# Reshaping a minibinder for a bacterial anti-sigma factor antagonist

The target was a bacterial anti-sigma factor antagonist.

Target sequence: MTVETKENGNEITIKPVGRLDTTTAPQLEIQINAVLEKAEQLILDFEELEYLSSAGLRVLLSAHKAFMKKGSGKMLICHVNETIYEVFEVTGFLDILNIE

Starting binder sequence: NEEEEEEEELEEKLKKAIEKAKEIKRLKKEGKTEEAKEALEEFLQHVTEIRKGFLILASAELGPKSERSEKLLSKFFKDDKEQRKKVLEKVLKQ

Structure prediction before any mutation:
């Protein structure tokens, strides 16, 4: 898995490429934590994400919690393909996470 | 340990649910309405368990004693039937 990062002021886009599973989830977590303090808007662009496991979901929840605890900024997930959207639907995480 | 075993079991259930959702879409596309209905009924039984499992996971991550975690757990237990309908409608819509 590779992770691409773009900054536009306080809007930060992180684009994971490939699979978000037990092996790769820590890579995304590190990148999110590195920008947590400065991000007013974190966009997770899932356009090139092919797979999302429970380990990946745990990282997304932890990041969501970190923004809630920080008290400023928010995390948005976008460009979710049909398979990954169904993961969010089946798990009920559409009601928890900010997903477009 | 028990927590790791429960998460692995939940992950396996999630994979099977995703495959069942794809099967339902395929059967509807092929015009096999009765088979799609049976697959949908099986899917409904599993979604409740999956959502409860992932709701517990979310509560652990968000803080099991936080006000938000308690509201999420209460909502899912109270509104379980409504949540199943929402999941199914979106699966069938795609």
């Amino acid at each position: 898995m590779t992770v691409e990062t773009k900054e536009n002021g306080n809007e930060i886009t992180i684009k994971p490429v490939g699979r978000l599973d037990t092996t790769t989830a820590p890579q995304l977590e590190i990148q999110i934590n590195a920008v947590l303090e400065k991000a007013e808007q974190l966009i997770l662009d899932f356009e090139e994400l092919e797979y999302l496991s429970s380990a990946g979901l745990r990282v997304l929840l932890s990041a969501h919690k970190a923004f809630m605890k920080k008290g400023s900024g928010k995390m948005l997930i976008c460009h979710v393909n049909e398979t990954i959207y169904e993961v969010f639907e089946v798990t009920g995480f559409l009601d928890i996470l900010n997903i477009e | 340990n028990e927590e790791e075993e429960e998460e692995e079991e939940l992950e396996e259930k999630l994979k099977k649910a995703i495959e069942k959702a794809k099967e339902i879409k395929r059967l509807k596309k092929e015009g096999k309405t009765e088979e799609a209905k049976e697959a949908l009924e099986e899917f409904l039984q599993h979604v409740t368990e999956i959502r409860k499992g992932f709701l517990i996971l979310a509560s652990a991550e968000l803080g099991p004693k936080s006000e938000r975690s308690e509201k999420l757990l209460s909502k899912f237990f109270k509104d379980d039937k409504e949540q199943r309908k929402k999941v199914l409608e979106k699966v069938l819509k795609q």

Every structure and outcome here reflects a computational prediction of the interface, not a laboratory measurement.

## Helices 3 and 4 and the face of helix 2

The first trial made L72N in the starting design, the initial running best, and predicted binding strength stayed about level. Binder Leu72, in helix 3, had rested against target Ile96, whereas the polar asparagine found no lasting partner. That hydrophobic contact appeared dispensable, and the running best kept its leucine.

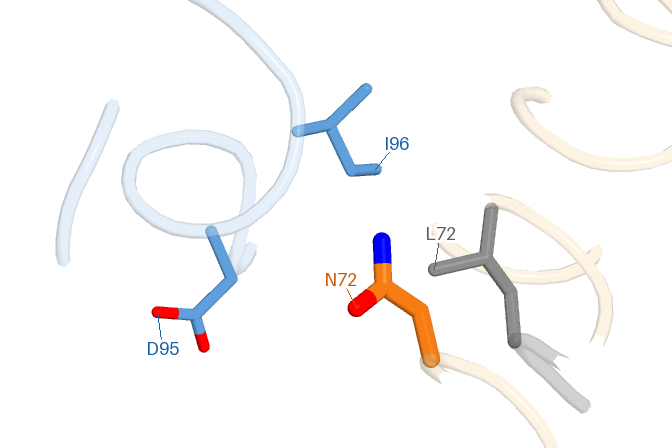
L72N near target Asp95 and Ile96, with the old side chain in gray, the new one in orange and target residues in blue. In every panel, a dashed line is a polar contact in that particular model; only those that persist from model to model count as bonds in the text.

Next the binder was changed by V91I, with no net effect on modelled binding. Binder Val91, in helix 4, had only grazed target Glu86, and isoleucine, despite its extra carbon, made no persistent contact. The mutation was not kept.

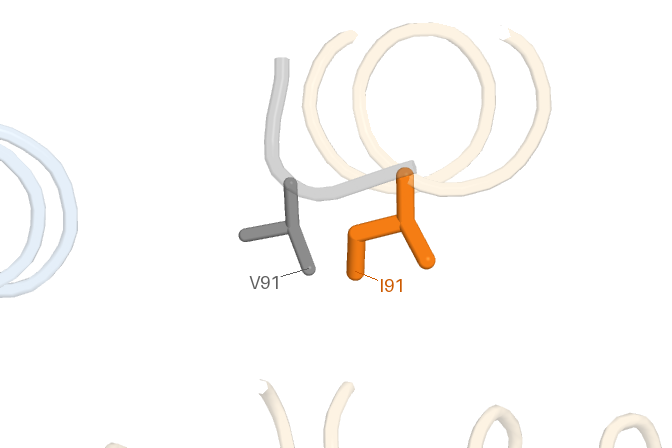
V91I, with the old binder superimposed on the new pose and no target residue near enough to draw.

Relative to the running best, R51E, L57F and A58E together were predicted to strongly disfavor complex formation. In binder helix 2, Arg51 had hydrogen-bonded to the backbone of target Glu89 and Val90 and touched Thr91. Binder Leu57 had leaned on target Arg58, and binder Ala58 on target Leu61 and Phe93. The variant could not be placed reliably. Glutamate cannot replace arginine as a hydrogen-bond donor and is poorly suited to a hydrophobic patch, but no single mutation could be blamed. All were dropped.

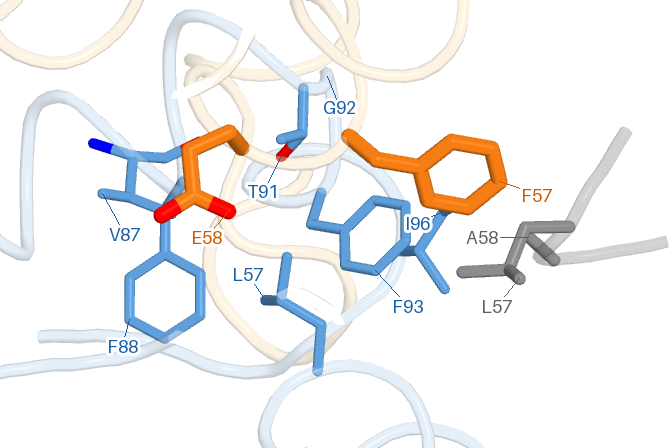
L57F and A58E, overlaid on the earlier design's pose, with target Leu57, Val87, Phe88, Thr91, Gly92, Phe93 and Ile96.

Computed binding strength for the F76S variant was about equal to that of the running best. Neither binder Phe76, in helix 3, nor the much smaller serine engaged the target consistently, which may explain why removing the ring mattered so little. Phenylalanine stayed.

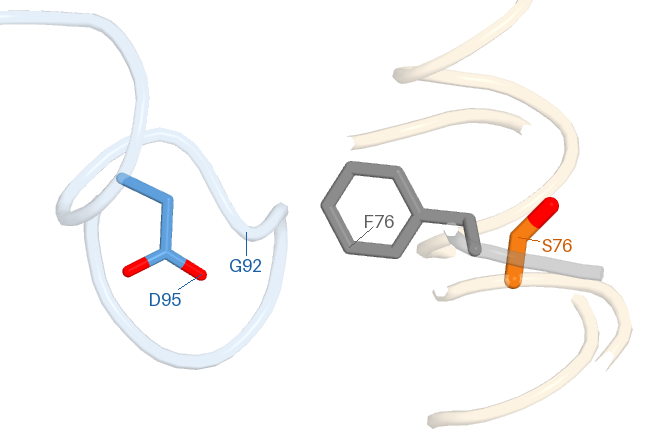
F76S beside target Gly92 and Asp95.

## The target surface from Ser54 to Val90

The binder then received E11M, and a severe impairment of predicted binding followed. Binder Glu11, in helix 1, had lain against target Ser53 and hydrogen-bonded to Tyr51 and to both the side chain and backbone of Ser54. With methionine, no convincing bound arrangement emerged. Methionine has a similar length but lacks the carboxylate that accepts bonds from hydroxyls and backbone amides, so the site probably depended on that polar chemistry. The mutation was discarded.

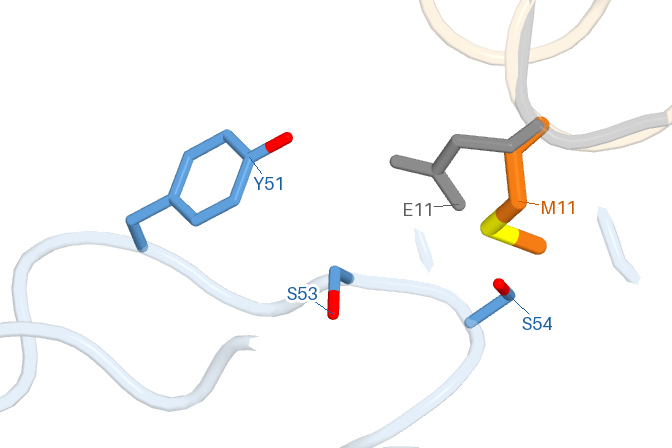
E11M, overlaid on the earlier design's pose, with target Tyr51, Ser53 and Ser54.

Compared with the running best, E61L left modelled complex formation essentially unaffected. Binder Glu61, in helix 2, had formed a salt bridge with target Arg58. Leucine traded this for packing against the same arginine, while keeping the contact with target Leu61 and a backbone hydrogen bond to target Lys65. Elsewhere, binder Glu7 lost its hydrogen bond to target Ser54. Either the salt bridge contributed little or the packing made up for it. Glutamate was retained.

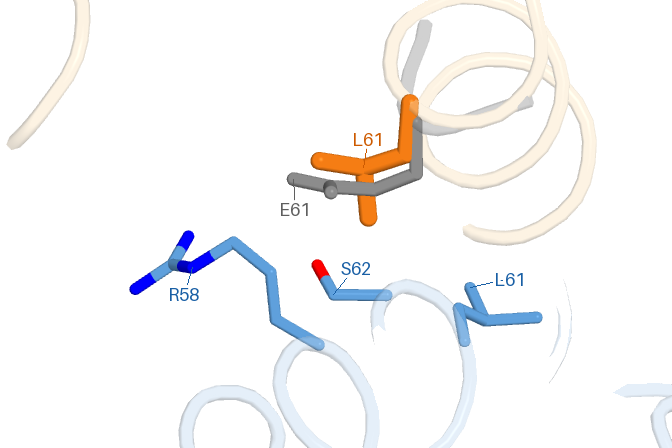
E61L with target Arg58, Leu61 and Ser62.

Predicted binding strength for the F54T variant was far lower than for the running best. Binder Phe54, in helix 2, had nestled among target Ser54, Leu57, Thr91 and Phe93, bridging separate stretches of the target chain. The threonine variant had no dependable binding pose and was set aside. Its short, partly polar side chain presumably could not cover the surface that the aromatic ring had buried.

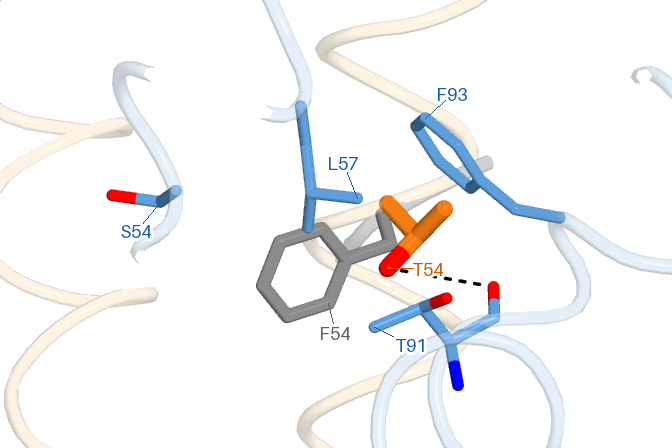
F54T among target Ser54, Leu57, Thr91 and Phe93.

Changing the binder by E11S, L57Y and F76K greatly impaired computed binding. Binder Glu11 had bonded to target Tyr51 and Ser54, binder Leu57 had touched target Arg58, and binder Phe76 had lacked a regular partner. The variant's position on the target was too uncertain to assign new contacts. Losing the carboxylate was a plausible cause, given E11M, although this trial did not separate it from the other mutations. None was kept.

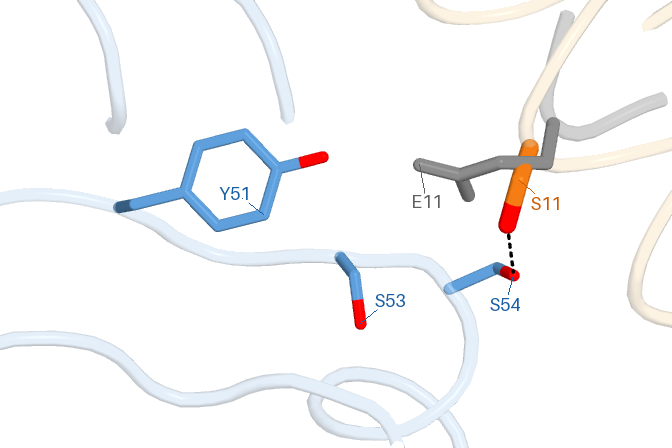
E11S with target Tyr51, Ser53 and Ser54.

Against the running best, K90G made no appreciable difference to predicted complex formation. Binder Lys90, in helix 4, had lain alongside target Glu89 without forming a salt bridge, and glycine gave up the contact. Nearby opposite charges were thus no guarantee of an important interaction. The running best remained unchanged.

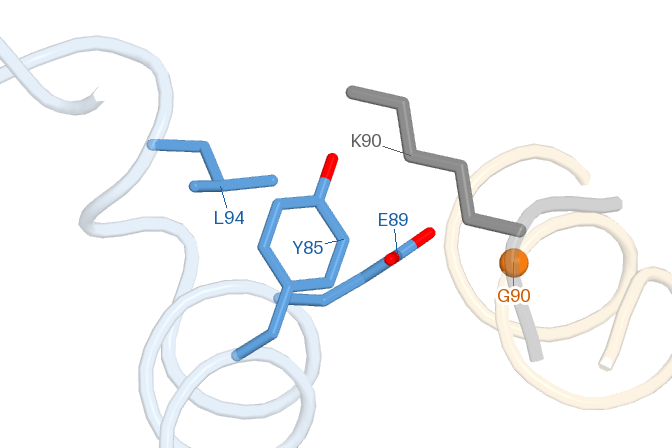
K90G near target Tyr85, Glu89 and Leu94.

Binding for the I50E variant was predicted to be much weaker than for the running best. Binder Ile50, in helix 2, had covered target Val90 together with binder Leu14, Ile18 and Phe43. Glutamate yielded no well-defined complex and was rejected. Burying a charge among these nonpolar side chains was probably costly, whether to the interface or to the binder's own fold.

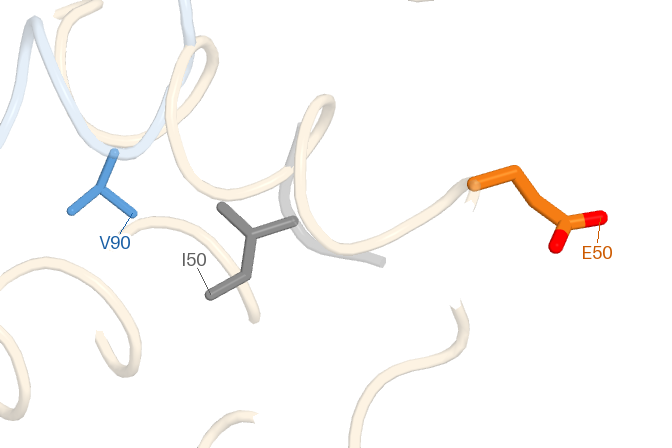
I50E, overlaid on the earlier design's pose, with target Val90.

## Helix 1 and the supporting scaffold

The next trial changed the binder by E11D, and predicted binding was enhanced. Binder Asp11 kept the hydrogen bonds to the side chain and backbone of target Ser54 and packed against Ser53 and Ser54, although the bond to Tyr51 disappeared. Farther away, binder Arg68 gained a hydrogen bond to the backbone of target Asp95 and contact with Ile96. Binder Glu7 lost its bond to target Ser54, and binder Ala58 its contact with target Leu61.

Taken with the methionine and serine variants, this suggested that the site preferred a carboxylate, and that a shorter one let the binder settle more favorably. E11D was carried forward into a new running best.

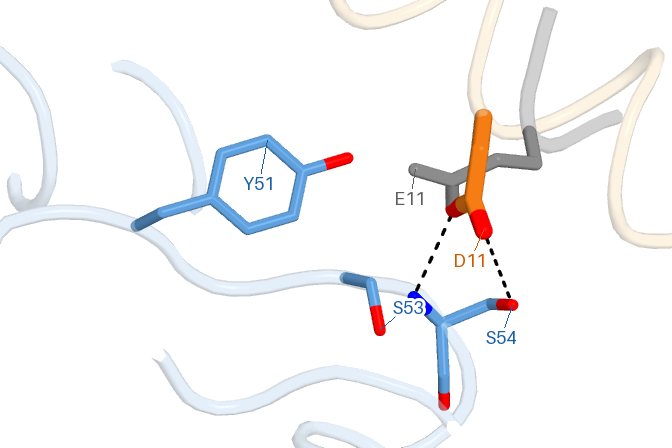
E11D with target Tyr51, Ser53 and Ser54.

Relative to that design, K52V, Q83K and V91L together favored complex formation in the prediction. None of these binder positions, in helices 2 and 4, held a stable target contact before or after. Elsewhere, binder Leu62 reached target Ile96 and binder Leu72 reached target Gly92, while binder Arg51 lost its bond to the backbone of target Glu89. The effect may have come indirectly through helix packing, but the contacts did not reveal which mutation mattered. All three joined the running best.

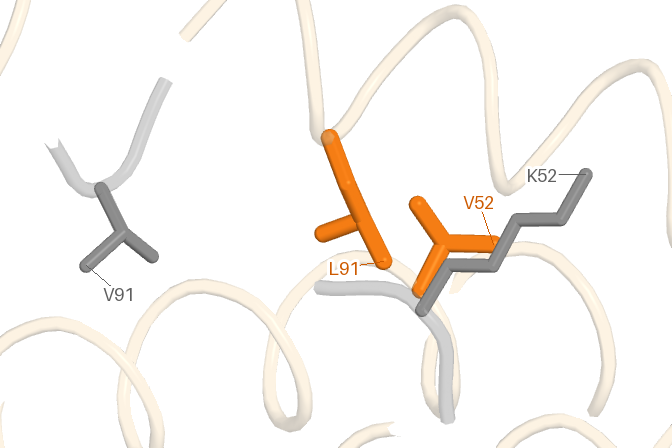
K52V and V91L, with no target residue near enough to draw.

Modelled binding strength for the L14V variant was lower than for the running best. Binder Leu14, in helix 1, had contacted target Val90 and Thr91, whereas valine touched Val87 and Val90. Binder Val47 and Ile50 picked up target Val90 and Thr91, respectively, and binder Arg51 regained its bond to target Glu89. However, binder Ile18, Lys22 and Ala58 lost their respective contacts with target Glu86, Thr83 and Phe93. The shorter side chain seemed to shift the interface into a poorer fit, and leucine stayed.

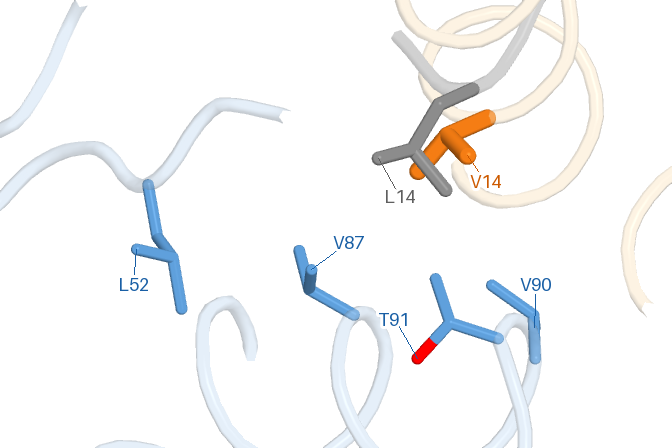
L14V with target Leu52, Val87, Val90 and Thr91.

## Helix 2 and the rim of the interface

The binder was next altered by I18V, F54L and E61W, and a large loss of predicted binding followed. Binder Ile18 had rested on target Glu86, Val87 and Val90, binder Phe54 had filled the patch around target Leu57 and Phe93, and binder Glu61 had paired with target Arg58. No trustworthy pose was found, and the set was dropped. Shrinking central hydrophobic residues may have left gaps, as suspected for F54T, but the bulky tryptophan could also have contributed.

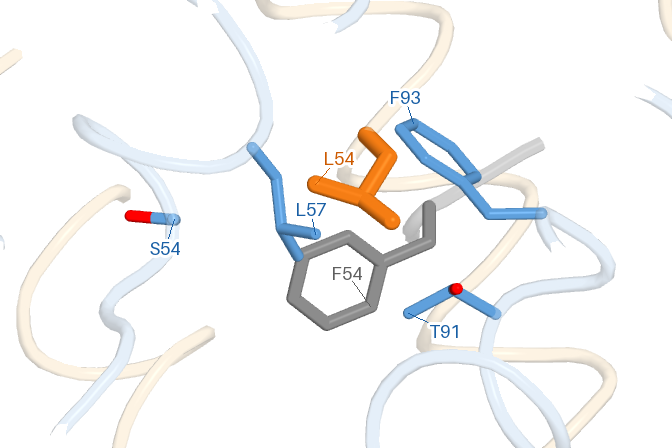
F54L among target Ser54, Leu57, Thr91 and Phe93.

Compared with the running best, L62F was predicted to strongly favor complex formation. Binder Leu62, in helix 2, had touched target Leu61 and Ile96. Phenylalanine preserved those contacts and extended to target His64 and Lys65. Neighboring binder Glu61 moved its packing from target Arg58 to Ser62 and Lys65, and binder Arg68 met target Met68. The broad ring probably covered this surface more fully, since a histidine ring and the carbon stem of a lysine both offer room for packing. L62F entered the running best.

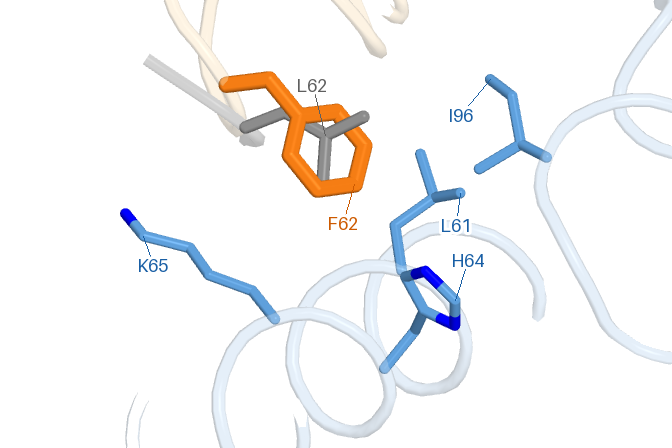
L62F with target Leu61, His64, Lys65 and Ile96.

Expected binding strength for the D80G variant fell far below that of the running best. Binder Asp80 sat in a loop with no sustained target contact, yet the glycine variant could not be positioned with confidence. The contacts did not explain this, although a more flexible loop might have disturbed the arrangement of the helices. Aspartate was retained.

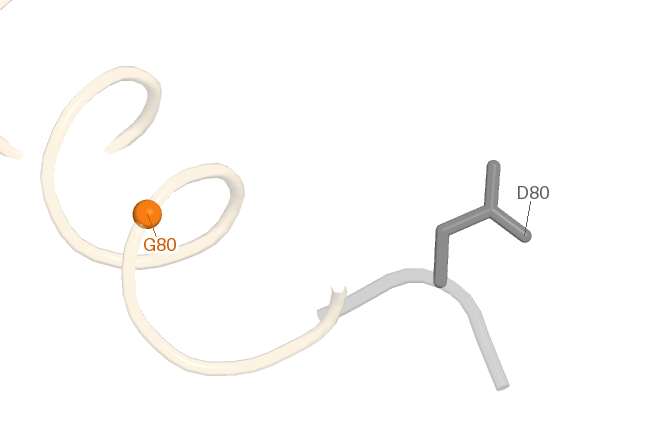
D80G, overlaid on the earlier design's pose, with no target residue near enough to draw.

Changing the binder by K25R impaired computed binding. Binder Lys25, in helix 1, had formed salt bridges with target Glu86 and Glu89. Arginine kept the Glu86 bridge and touched target Glu82, but lost Glu89. Although the charge was conserved, the longer side chain with its flat tip apparently fitted less well between the glutamates. Lysine stayed.

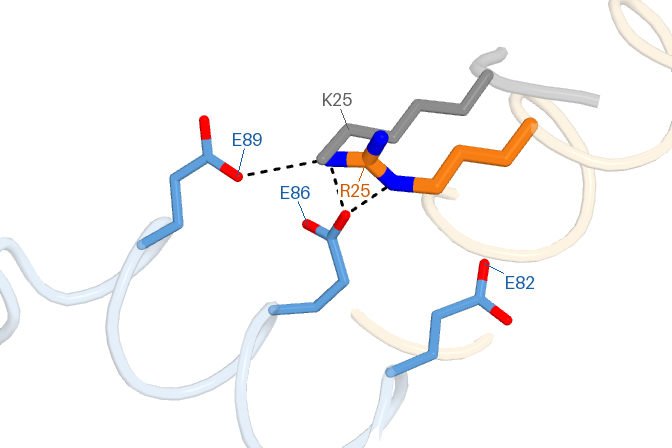
K25R with target Glu82, Glu86 and Glu89.

## The interface as a whole

The best design overall carried E11D, K52V, L62F, Q83K and V91L, and its predicted binding was far better than that of the starting design.

Final binder sequence: NEEEEEEEELDEKLKKAIEKAKEIKRLKKEGKTEEAKEALEEFLQHVTEIRVGFLILASAEFGPKSERSEKLLSKFFKDDKEKRKKVLEKLLKQ

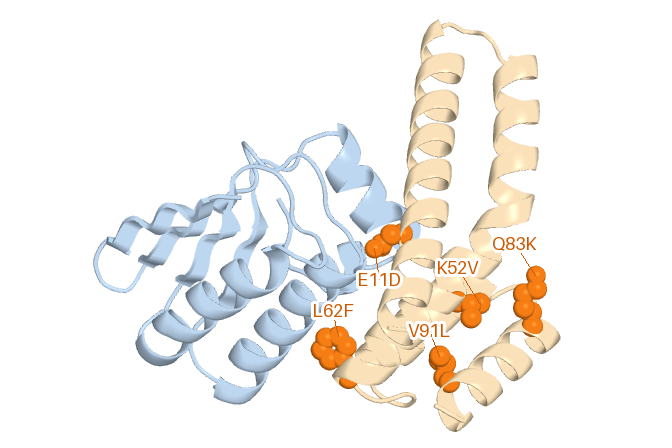
The whole final complex, with the target in pale blue, the binder in pale orange and side chains that differ from the start as orange spheres.

The predictions favored a well-filled hydrophobic center. Binder Leu14, Ile18 and Phe43 gathered around target Val90, while binder Phe54 spanned target Ser54, Leu57, Thr91 and Phe93. An aromatic residue at binder position 62 extended the packing toward target His64 and Lys65 and gave the largest predicted gain.

Around that center, they favored polar side chains of a particular reach: aspartate at binder position 11 for target Ser54, and lysine at position 25 for target Glu86 and Glu89. Binder Val52, Lys83 and Leu91 were supported only as a group. Binder positions 61, 72, 76 and 90 each tolerated a substitution in the starting design, though Leu72 and Phe76 were more involved in the final interface and might be less forgiving there.

The predictions argued against removing the carboxylate at binder position 11, shrinking Leu14 or Phe54, and exchanging Lys25 for arginine. They also favored keeping binder position 50 nonpolar and leaving Asp80 in its loop, even though neither made a steady target contact in the final complex.